Client: The target is the bacterial NGG1p interacting factor NIF3: MYKFVFFIPEEYKENMKKSLFEAGAGKYENYDMCSFEVKGTGQFRPLTGSDPFLGKTGEMETVAEYRIEMLCSAEYIENVVEILLKEHPYEEPAYEIYKVYDKRIFQN

The starting nanobody is: QWQLVESGGGLVQAGGSLRLSCTASGFPVSSYTMGWYRQTAGNEREWVAFIKRNGITNYADSVKGRFTISRDNAKNTVYLQMNSLKPEDTAVYYCATLDGQLFFSFIYWGQGTPVTVSS

Backbone model:
């Protein structure tokens, strides 16, 4: 089982979630469309030679984005990643995939 | 120097069509996600459509089936074909370049072209 995490601006968020749920993310037992999201602030400082960046070298920048998390089984994870990369507005979107234990392995 | 110049806006009757153009200077449109946004008075800018480097397109639900984004790399130009226009489509339309990487992006804006759809 995986935890799938990605970052996306607010205006694209609901369409992306819909596409990822249809691809098989966010299914858990007798529930579907399961996700968690939080609005956050990304920051970065461009350095000399940063390409294709239009901001000012040496000045810290901040951007508002959502961090979105979904559980995803191994059956669906490749399709889920493919849909994210296809439909995300960024050419190189941030996403991470964590292998997680099913909490039920600790039950007697 | 990067520049985006929109054209093709104007007044059109409901049900009509318009084609917006956005010509870029200083960079190739084929290297970035290019998009169209719109803004009505007193509201935030709203995403309309984008086209990725690989040619994949995406649309806001409010315009799916009516609007088509396309790109001509030889002319360094992005288009928005707007069909079946409604009064609700009245807005200033902006061309934008999205320089998106990792957790962050910048949006580089054009100056905008006004569109008015009369009933």
């Amino acid at each position: 089982m995986y935890k799938f995490v990605f970052f996306i601006p607010e205006e694209y968020k609901e369409n992306m979630k819909k596409s990822l749920f249809e691809a098989g993310a966010g299914k858990y037992e007798n529930y579907d469309m399961c996700s968690f999201e939080v609005k956050g602030t990304g920051q970065f400082r461009p350095l000399t030679g940063s390409d294709p960046f239009l901001g000012k070298t040496g000045e810290m920048e901040t951007v508002a984005e959502y961090r979105i998390e979904m559980l995803c089984s191994a059956e669906y994870i490749e399709n889920v990643v493919e849909i994210l990369l296809k439909e995300h507005p960024y050419e190189e979107p941030a996403y991470e995939i964590y292998k997680v234990y099913d909490k039920r392995i600790f039950q007697n | 120097q990067w520049q985006l110049v929109e054209s093709g806006g104007g007044l059109v009757q409901a049900g009509g069509s318009l084609r917006l153009s956005c010509t870029a200077s200083g960079f190739p449109v084929s290297s970035y996600t290019m998009g169209w946004y719109r803004q009505t008075a007193g509201n935030e800018r709203e995403w309309v459509a984008f086209i990725k480097r690989n040619g994949i397109t995406n649309y806001a639900d409010s315009v799916k089936g009516r609007f088509t984004i396309s790109r001509d790399n030889a002319k360094n130009t992005v288009y928005l074909q707007m069909n079946s226009l409604k009064p609700e489509d009245t807005a200033v339309y902006y061309c934008a370049t999205l320089d998106g990487q990792l957790f962050f992006s910048f949006i580089y804006w054009g100056q905008g072209t006004p569109v008015t759809v009369s009933s």

Consultant: The structures and the effect of each substitution are inferred from computed predictions, not measured.

Client: Numbering sequentially along each chain, the first trial gives the binder leucine in place of Phe50 and valine in place of Phe104. If built, would it beat the starting design?

Consultant: Probably not; it is predicted to fall far short. Phe50 in CDR2 lies against target Tyr12, His88 and Pro89, and Phe104 in CDR3 against target Phe44 and Val63. Smaller side chains may leave both patches poorly filled, though the variant has no reliable pose. The starting design remains the incumbent.

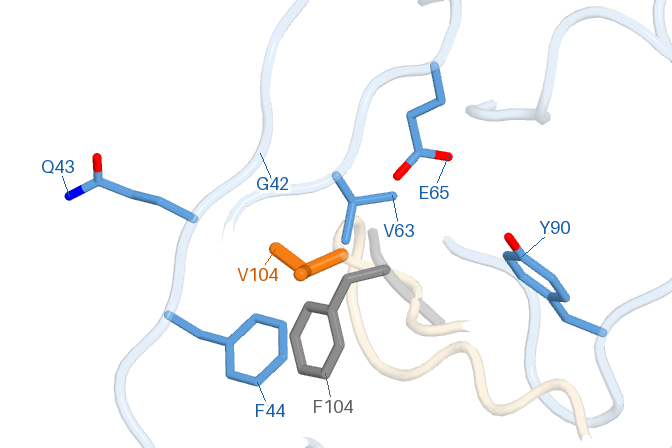
Valine (orange) in place of binder Phe104 (gray), with target residues including Phe44 and Val63 in blue. Here and below, any dashes link polar atoms that lie close in one sampled model; the discussion ignores those that don't recur across predictions.

Client: Do methionine in place of Gln101, tyrosine in place of Phe104 and isoleucine in place of Tyr108 make a weaker binder?

Consultant: Yes, weaker, as modelled. In the incumbent's CDR3, Gln101 only grazes the target, while Tyr108 rests on target Leu54. Losing that ring, or adding a hydroxyl to the hydrophobic contact at 104, could be costly, but the new contacts are uncertain.

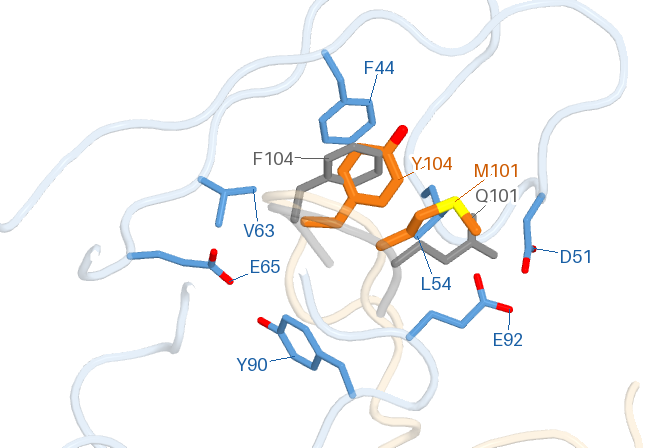
Tyrosine in place of Phe104 and methionine in place of Gln101, with target Phe44, Val63, Tyr90 and Glu92.

Client: Quick check on valine in place of Lys52, with tryptophan in place of both Gln101 and Phe104: gain, loss, or wash?

Consultant: A large predicted loss. Lys52 in CDR2 hydrogen-bonds to the target backbone at Leu85, His88 and Tyr90, which valine's side chain cannot do. The tryptophans may also crowd the interface; no trustworthy pose emerges to show it.

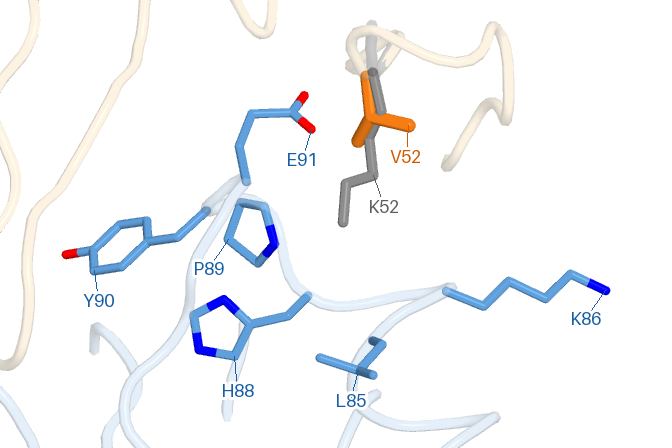
Valine in place of Lys52, laid onto the incumbent's pose, with target Leu85, His88 and Tyr90.

Client: Say whether phenylalanine in place of Asn58, valine in place of Gln101 and arginine in place of Phe106 hurt or help.

Consultant: Together they are predicted to hurt. Phenylalanine cannot keep the hydrogen bond from CDR2's Asn58 to the backbone of target Glu87, and CDR3 loses a ring that meets target Phe44, Phe53, Gly55 and Glu61. The variant's placement is unclear, and no single substitution can be blamed.

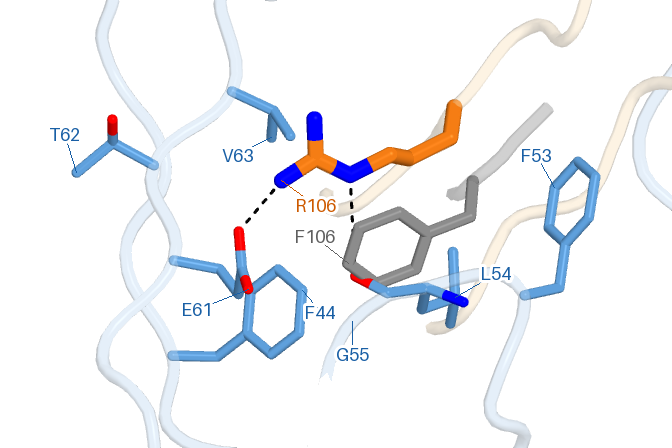
Arginine in place of Phe106, with target Phe44, Phe53, Gly55 and Glu61.

Client: Explain briefly how tryptophan in place of Lys52 and phenylalanine in place of Gln101 change binding.

Consultant: They sharply erode predicted binding. Lysine's slender chain ends in an amine that can serve several backbone carbonyls at once. A rigid indole probably cannot, although there is no dependable pose to inspect and Phe101 may contribute.

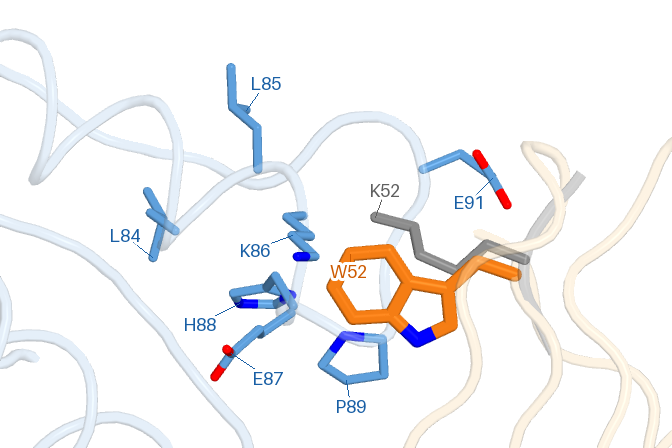
Tryptophan in place of Lys52, laid onto the incumbent's pose, with target Leu85, Lys86 and His88.

Client: Assuming a variant with glycine in place of Thr33 and glutamine in place of Asn58 were built, would it beat the incumbent?

Consultant: Probably not; it is expected to trail badly. Thr33 in CDR1 hydrogen-bonds to target Glu91 and the backbone of target Pro89. Glycine removes its hydroxyl, and the longer glutamine may misalign the bond to target Glu87. The new geometry is unresolved.

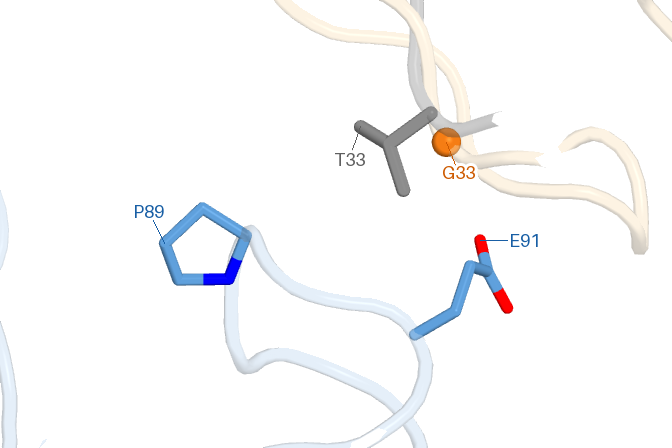
Glycine in place of Thr33, with target Pro89 and Glu91.

Client: Do valine in place of Lys52, arginine in place of Asn58 and tryptophan in place of Phe106 weaken the binder?

Consultant: Yes, it is predicted to be far weaker. The amine that grips the target backbone disappears again, while two other contacting side chains grow. With no credible pose, that lost grip is only a likely contributor.

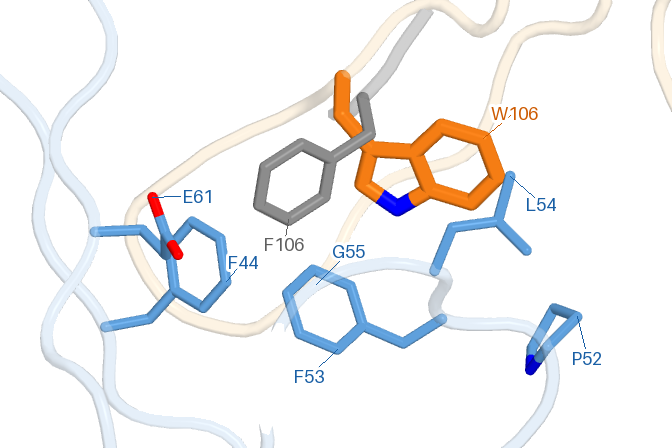
Tryptophan in place of Phe106, laid onto the incumbent's pose, with target Phe44, Phe53 and Glu61.

Client: Phenylalanine in place of Ile56: gain, loss, or wash?

Consultant: A large predicted gain, and this becomes the incumbent. In CDR2, Ile56 leans on target Lys86, whereas Phe56 lies against target Glu87. Binder Lys52 shifts too, gaining a hydrogen bond to the target's Lys86 backbone and contact with Glu87, while releasing Tyr90 and Glu91. Framework Trp47 also reaches target Glu11. The flat ring may cover glutamate's methylene groups and seat the loop better.

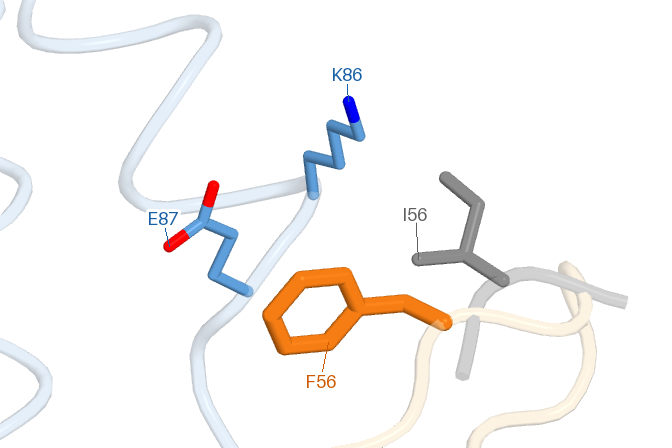
Phenylalanine in place of Ile56, with target Lys86 and Glu87.

Client: Say whether asparagine in place of Tyr32, serine in place of Lys52 and tryptophan in place of Gly100 hurt or help.

Consultant: They hurt greatly, by prediction. Tyr32 in CDR1 and Gly100 in CDR3 only brush the target around Glu91. Serine is probably too short to replace lysine's hydrogen bonds, and tryptophan may not fit at 100, but the variant cannot be placed reliably.

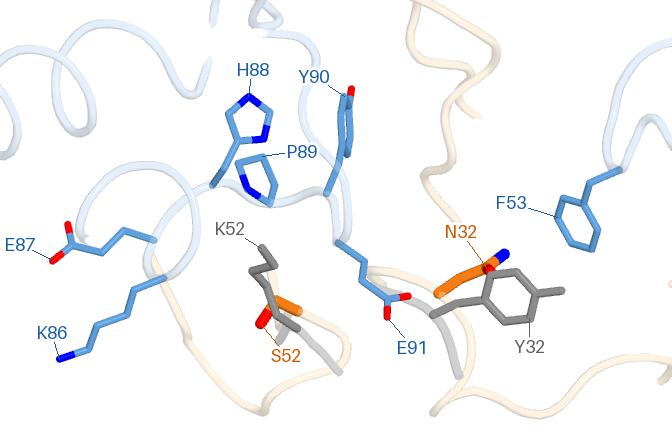
Serine in place of Lys52 and asparagine in place of Tyr32, with target Lys86, His88 and Glu91.

Client: How do histidine in place of Ser105 and methionine in place of Tyr108 change binding?

Consultant: They leave predicted binding about as is, so the incumbent stays. His105 keeps serine's hydrogen bond and packing with target Tyr90. Met108 touches target Phe53 instead of Leu54, apparently trading one hydrophobic CDR3 contact for another.

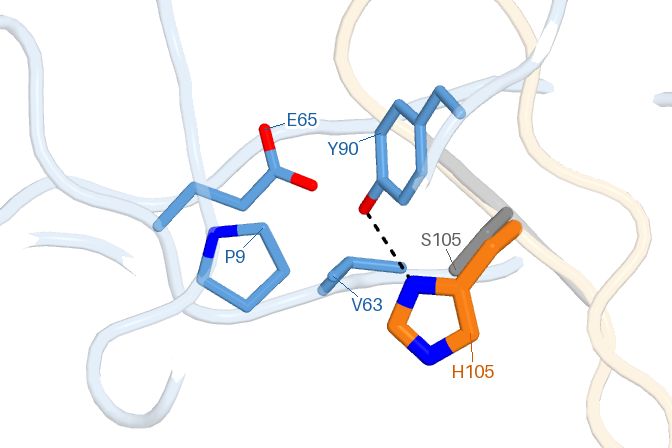
Histidine in place of Ser105, with target Pro9, Val63, Glu65 and Tyr90.

Client: Would a variant with tyrosine in place of Arg53, valine in place of Phe56 and isoleucine in place of Phe104 beat the incumbent?

Consultant: Probably not; the prediction puts it far behind. Arg53 in CDR2 forms a salt bridge with target Glu91, which neutral tyrosine cannot. The rings against target Glu87 and Phe44 go as well, and what replaces these contacts is uncertain.

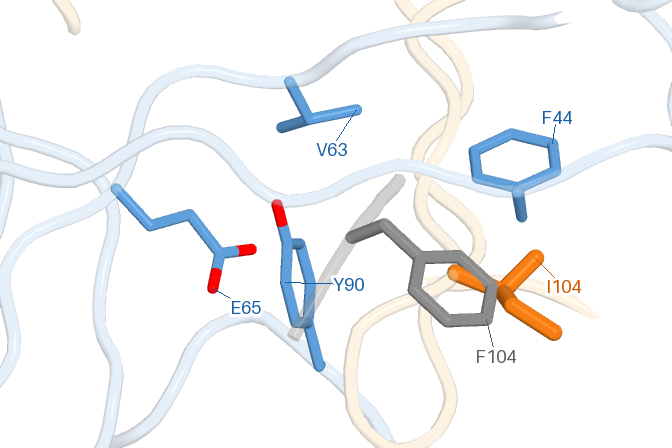
Isoleucine in place of Phe104, with target Phe44 and Val63.

Client: Do lysine in place of Phe56 and phenylalanine in place of Ser105 make a weaker binder?

Consultant: Yes, much weaker, as computed. Lysine might seem a natural partner for target Glu87, but it replaces the favorable ring. Phenylalanine at 105 adds bulk and offers no side-chain hydrogen bond to target Tyr90. Either could matter; no convincing pose is available.

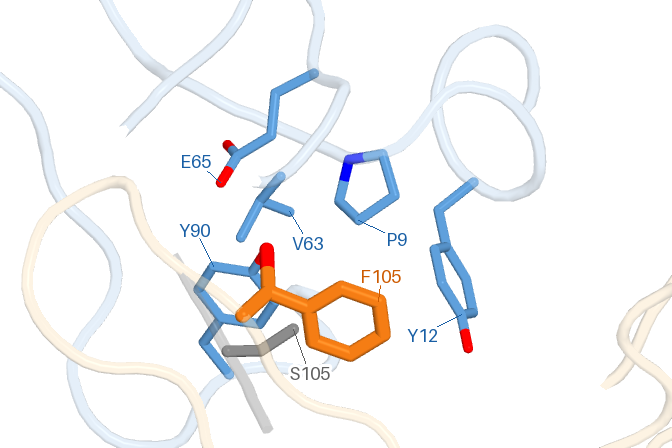
Phenylalanine in place of Ser105, with target Tyr12, Glu65 and Tyr90.

Client: Quick check on leucine in place of Gly100 and asparagine in place of Ile107: gain, loss, or wash?

Consultant: A heavy predicted loss. Leu100 now presses on target Tyr90, but binder Leu98 loses that contact. Hydrogen bonds from binder Leu102 and Lys52 to the target backbone, at Glu92 and Lys86 respectively, also vanish. Position 107 stays marginal. Glycine's small size or flexibility may be what lets CDR3 sit properly.

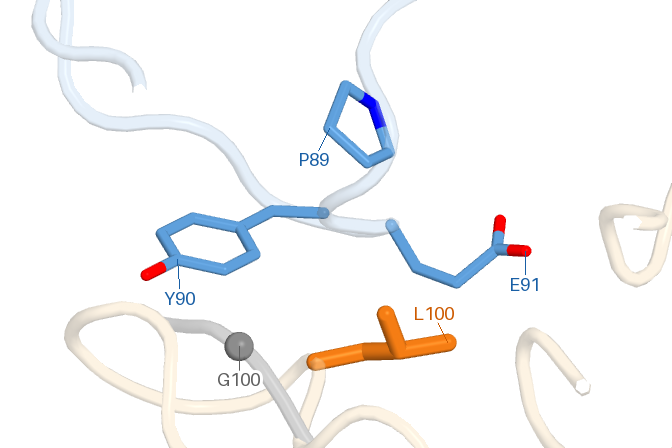
Leucine in place of Gly100, with target Pro89, Tyr90 and Glu91.

Client: Do tyrosine in place of Gly100 and leucine in place of Ser105 hurt or help?

Consultant: They are expected to hurt severely. Tyr100 gains contact with target Tyr90 and Glu92, while Leu105 touches Tyr90 without serine's hydrogen bond. Binder Leu98 leaves Tyr90, and Leu102 loses both backbone bonds, to target Glu92 and Ala94. The added packing seems a poor exchange for that backbone pairing.

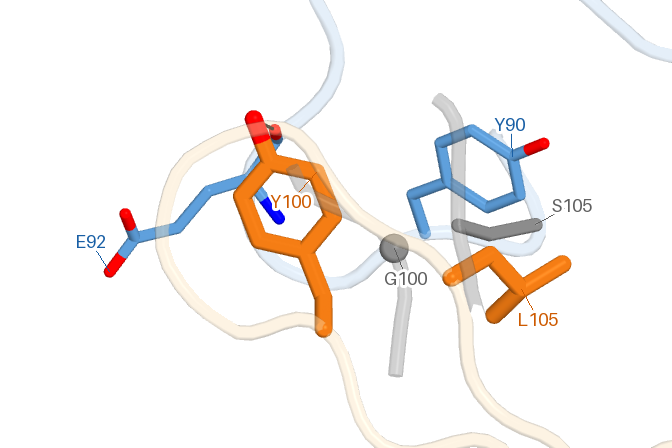
Tyrosine in place of Gly100 and leucine in place of Ser105, with target Tyr90 and Glu92.

Client: Explain how threonine in place of Arg53 and isoleucine in place of Phe56 change binding.

Consultant: They strongly erode modelled binding. Thr53 still hydrogen-bonds to target Glu91, but the salt bridge is gone. Ile56 returns to target Lys86, whose backbone loses its bonds with binder Lys52 and Asn54. Undoing the earlier gain at 56 could explain much of this, so arginine's own worth stays unsettled.

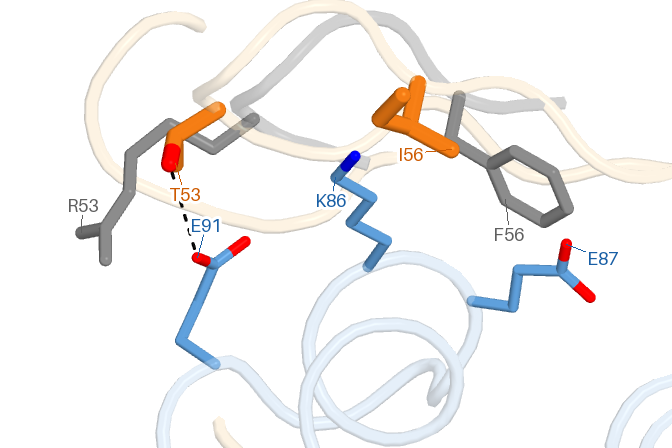
Threonine in place of Arg53 and isoleucine in place of Phe56, with target Lys86, Glu87 and Glu91.

Client: If built, would a variant with tyrosine in place of Leu98, proline in place of Asp99 and glutamine in place of Phe103 beat the incumbent?

Consultant: Probably not; predicted binding falls steeply. Tyr98 gains a hydrogen bond to target Tyr12 but leaves Pro89, and Pro99 meets target Leu54 as binder Tyr108 loses it. Gln103 gives up the ring's contact with target Phe7, and binder Leu102 loses its backbone bond to target Ala94. Together they may distort CDR3.

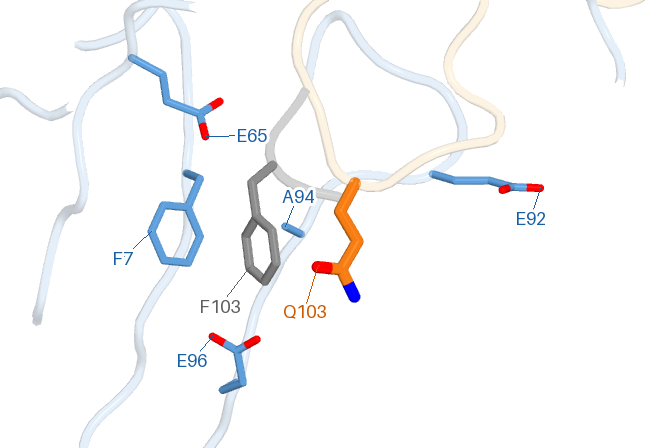
Glutamine in place of Phe103, with target Phe7 and Ala94.

Client: Do tyrosine in place of Phe103 and arginine in place of Phe106 make a weaker binder?

Consultant: No, a stronger one by prediction, and both pass into the new incumbent. Tyr103 keeps a ring against target Phe7 and Ala94. Arg106 still lies along target Phe44 and adds a salt bridge to target Glu61, a plausible but unisolated source of the gain. The same arginine appears in the unfavorable fourth trial, so accompanying residues seem to matter.

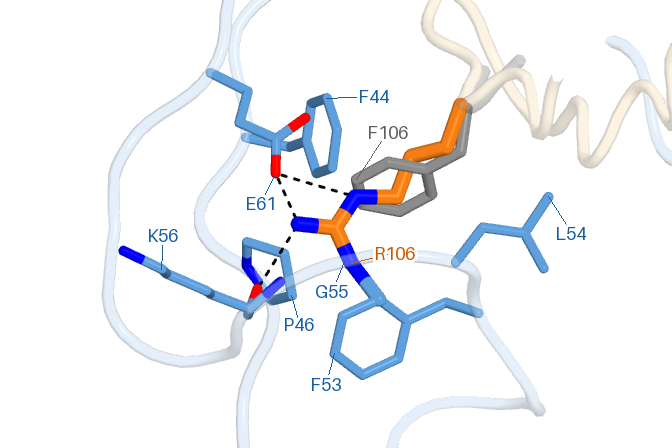
Arginine in place of Phe106, with target Phe44, Pro46 and Glu61.

Client: Tyrosine in place of Phe50, arginine in place of Gln101 and tyrosine in place of Ile107: gain, loss, or wash?

Consultant: A predicted gain, and all three are kept. Tyr50 retains packing with target Tyr12 and Pro89 and adds a hydrogen bond to the target's Glu87 backbone. Arg101 turns a glancing contact into a salt bridge with target Glu92. Position 107, previously without a steady partner, hydrogen-bonds to target Tyr12, and binder Phe104's backbone now bonds to target Glu65. Individual contributions cannot be separated.

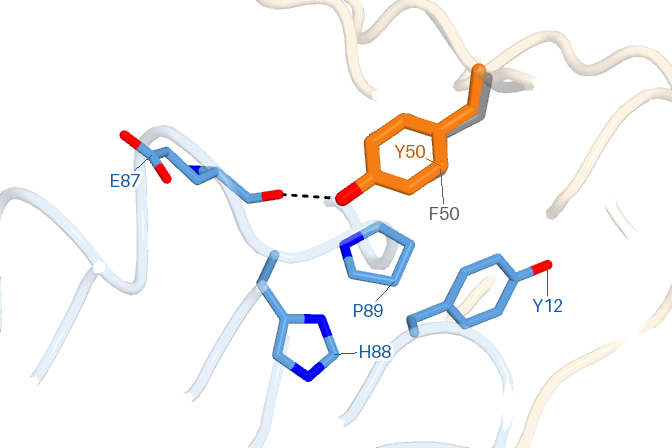
Tyrosine in place of Phe50, with target Tyr12, Glu87 and Pro89.

Client: Which design is best overall?

Consultant: The one carrying Tyr50, Phe56, Arg101, Tyr103, Arg106 and Tyr107, predicted to bind far better than the start: QWQLVESGGGLVQAGGSLRLSCTASGFPVSSYTMGWYRQTAGNEREWVAYIKRNGFTNYADSVKGRFTISRDNAKNTVYLQMNSLKPEDTAVYYCATLDGRLYFSRYYWGQGTPVTVSS

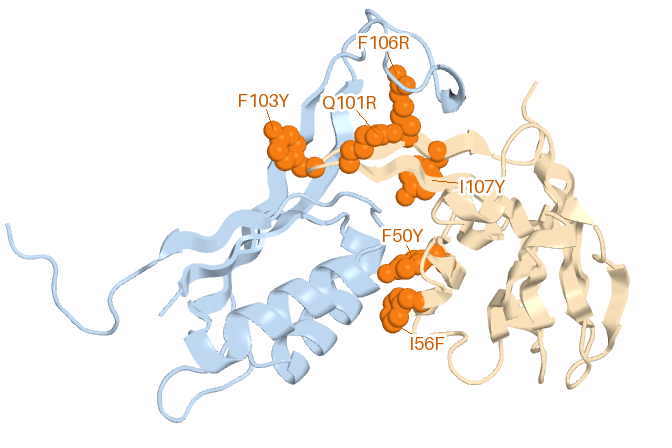
The whole final complex, target pale blue and binder pale orange, with side chains that differ from the start as orange spheres.

Client: What does this target want from a binder?

Consultant: The predictions favor a close grip on the target stretch from Leu85 to Ala94. On the binder, that means lysine at 52 for backbone carbonyls, Thr33 and Arg53 for target Glu91, tyrosine at 50, and phenylalanine at 56 against target Glu87. Only the substitution at 56 is isolated; the other preferences are inferred from combinations.

In CDR3, they favor aromatic rings at 103 and 104 for target Phe7, Phe44 and Val63, arginines at 101 and 106 for target Glu92 and Glu61, and hydrogen-bonding side chains at 105 and 107 for target Tyr90 and Tyr12.

They disfavor variants that replace binder Lys52 or Phe104, lose the ring at 56, or make 105 hydrophobic. They also argue against bulk at Gly100, where new packing comes with weakened backbone pairing between binder Leu102 and the target.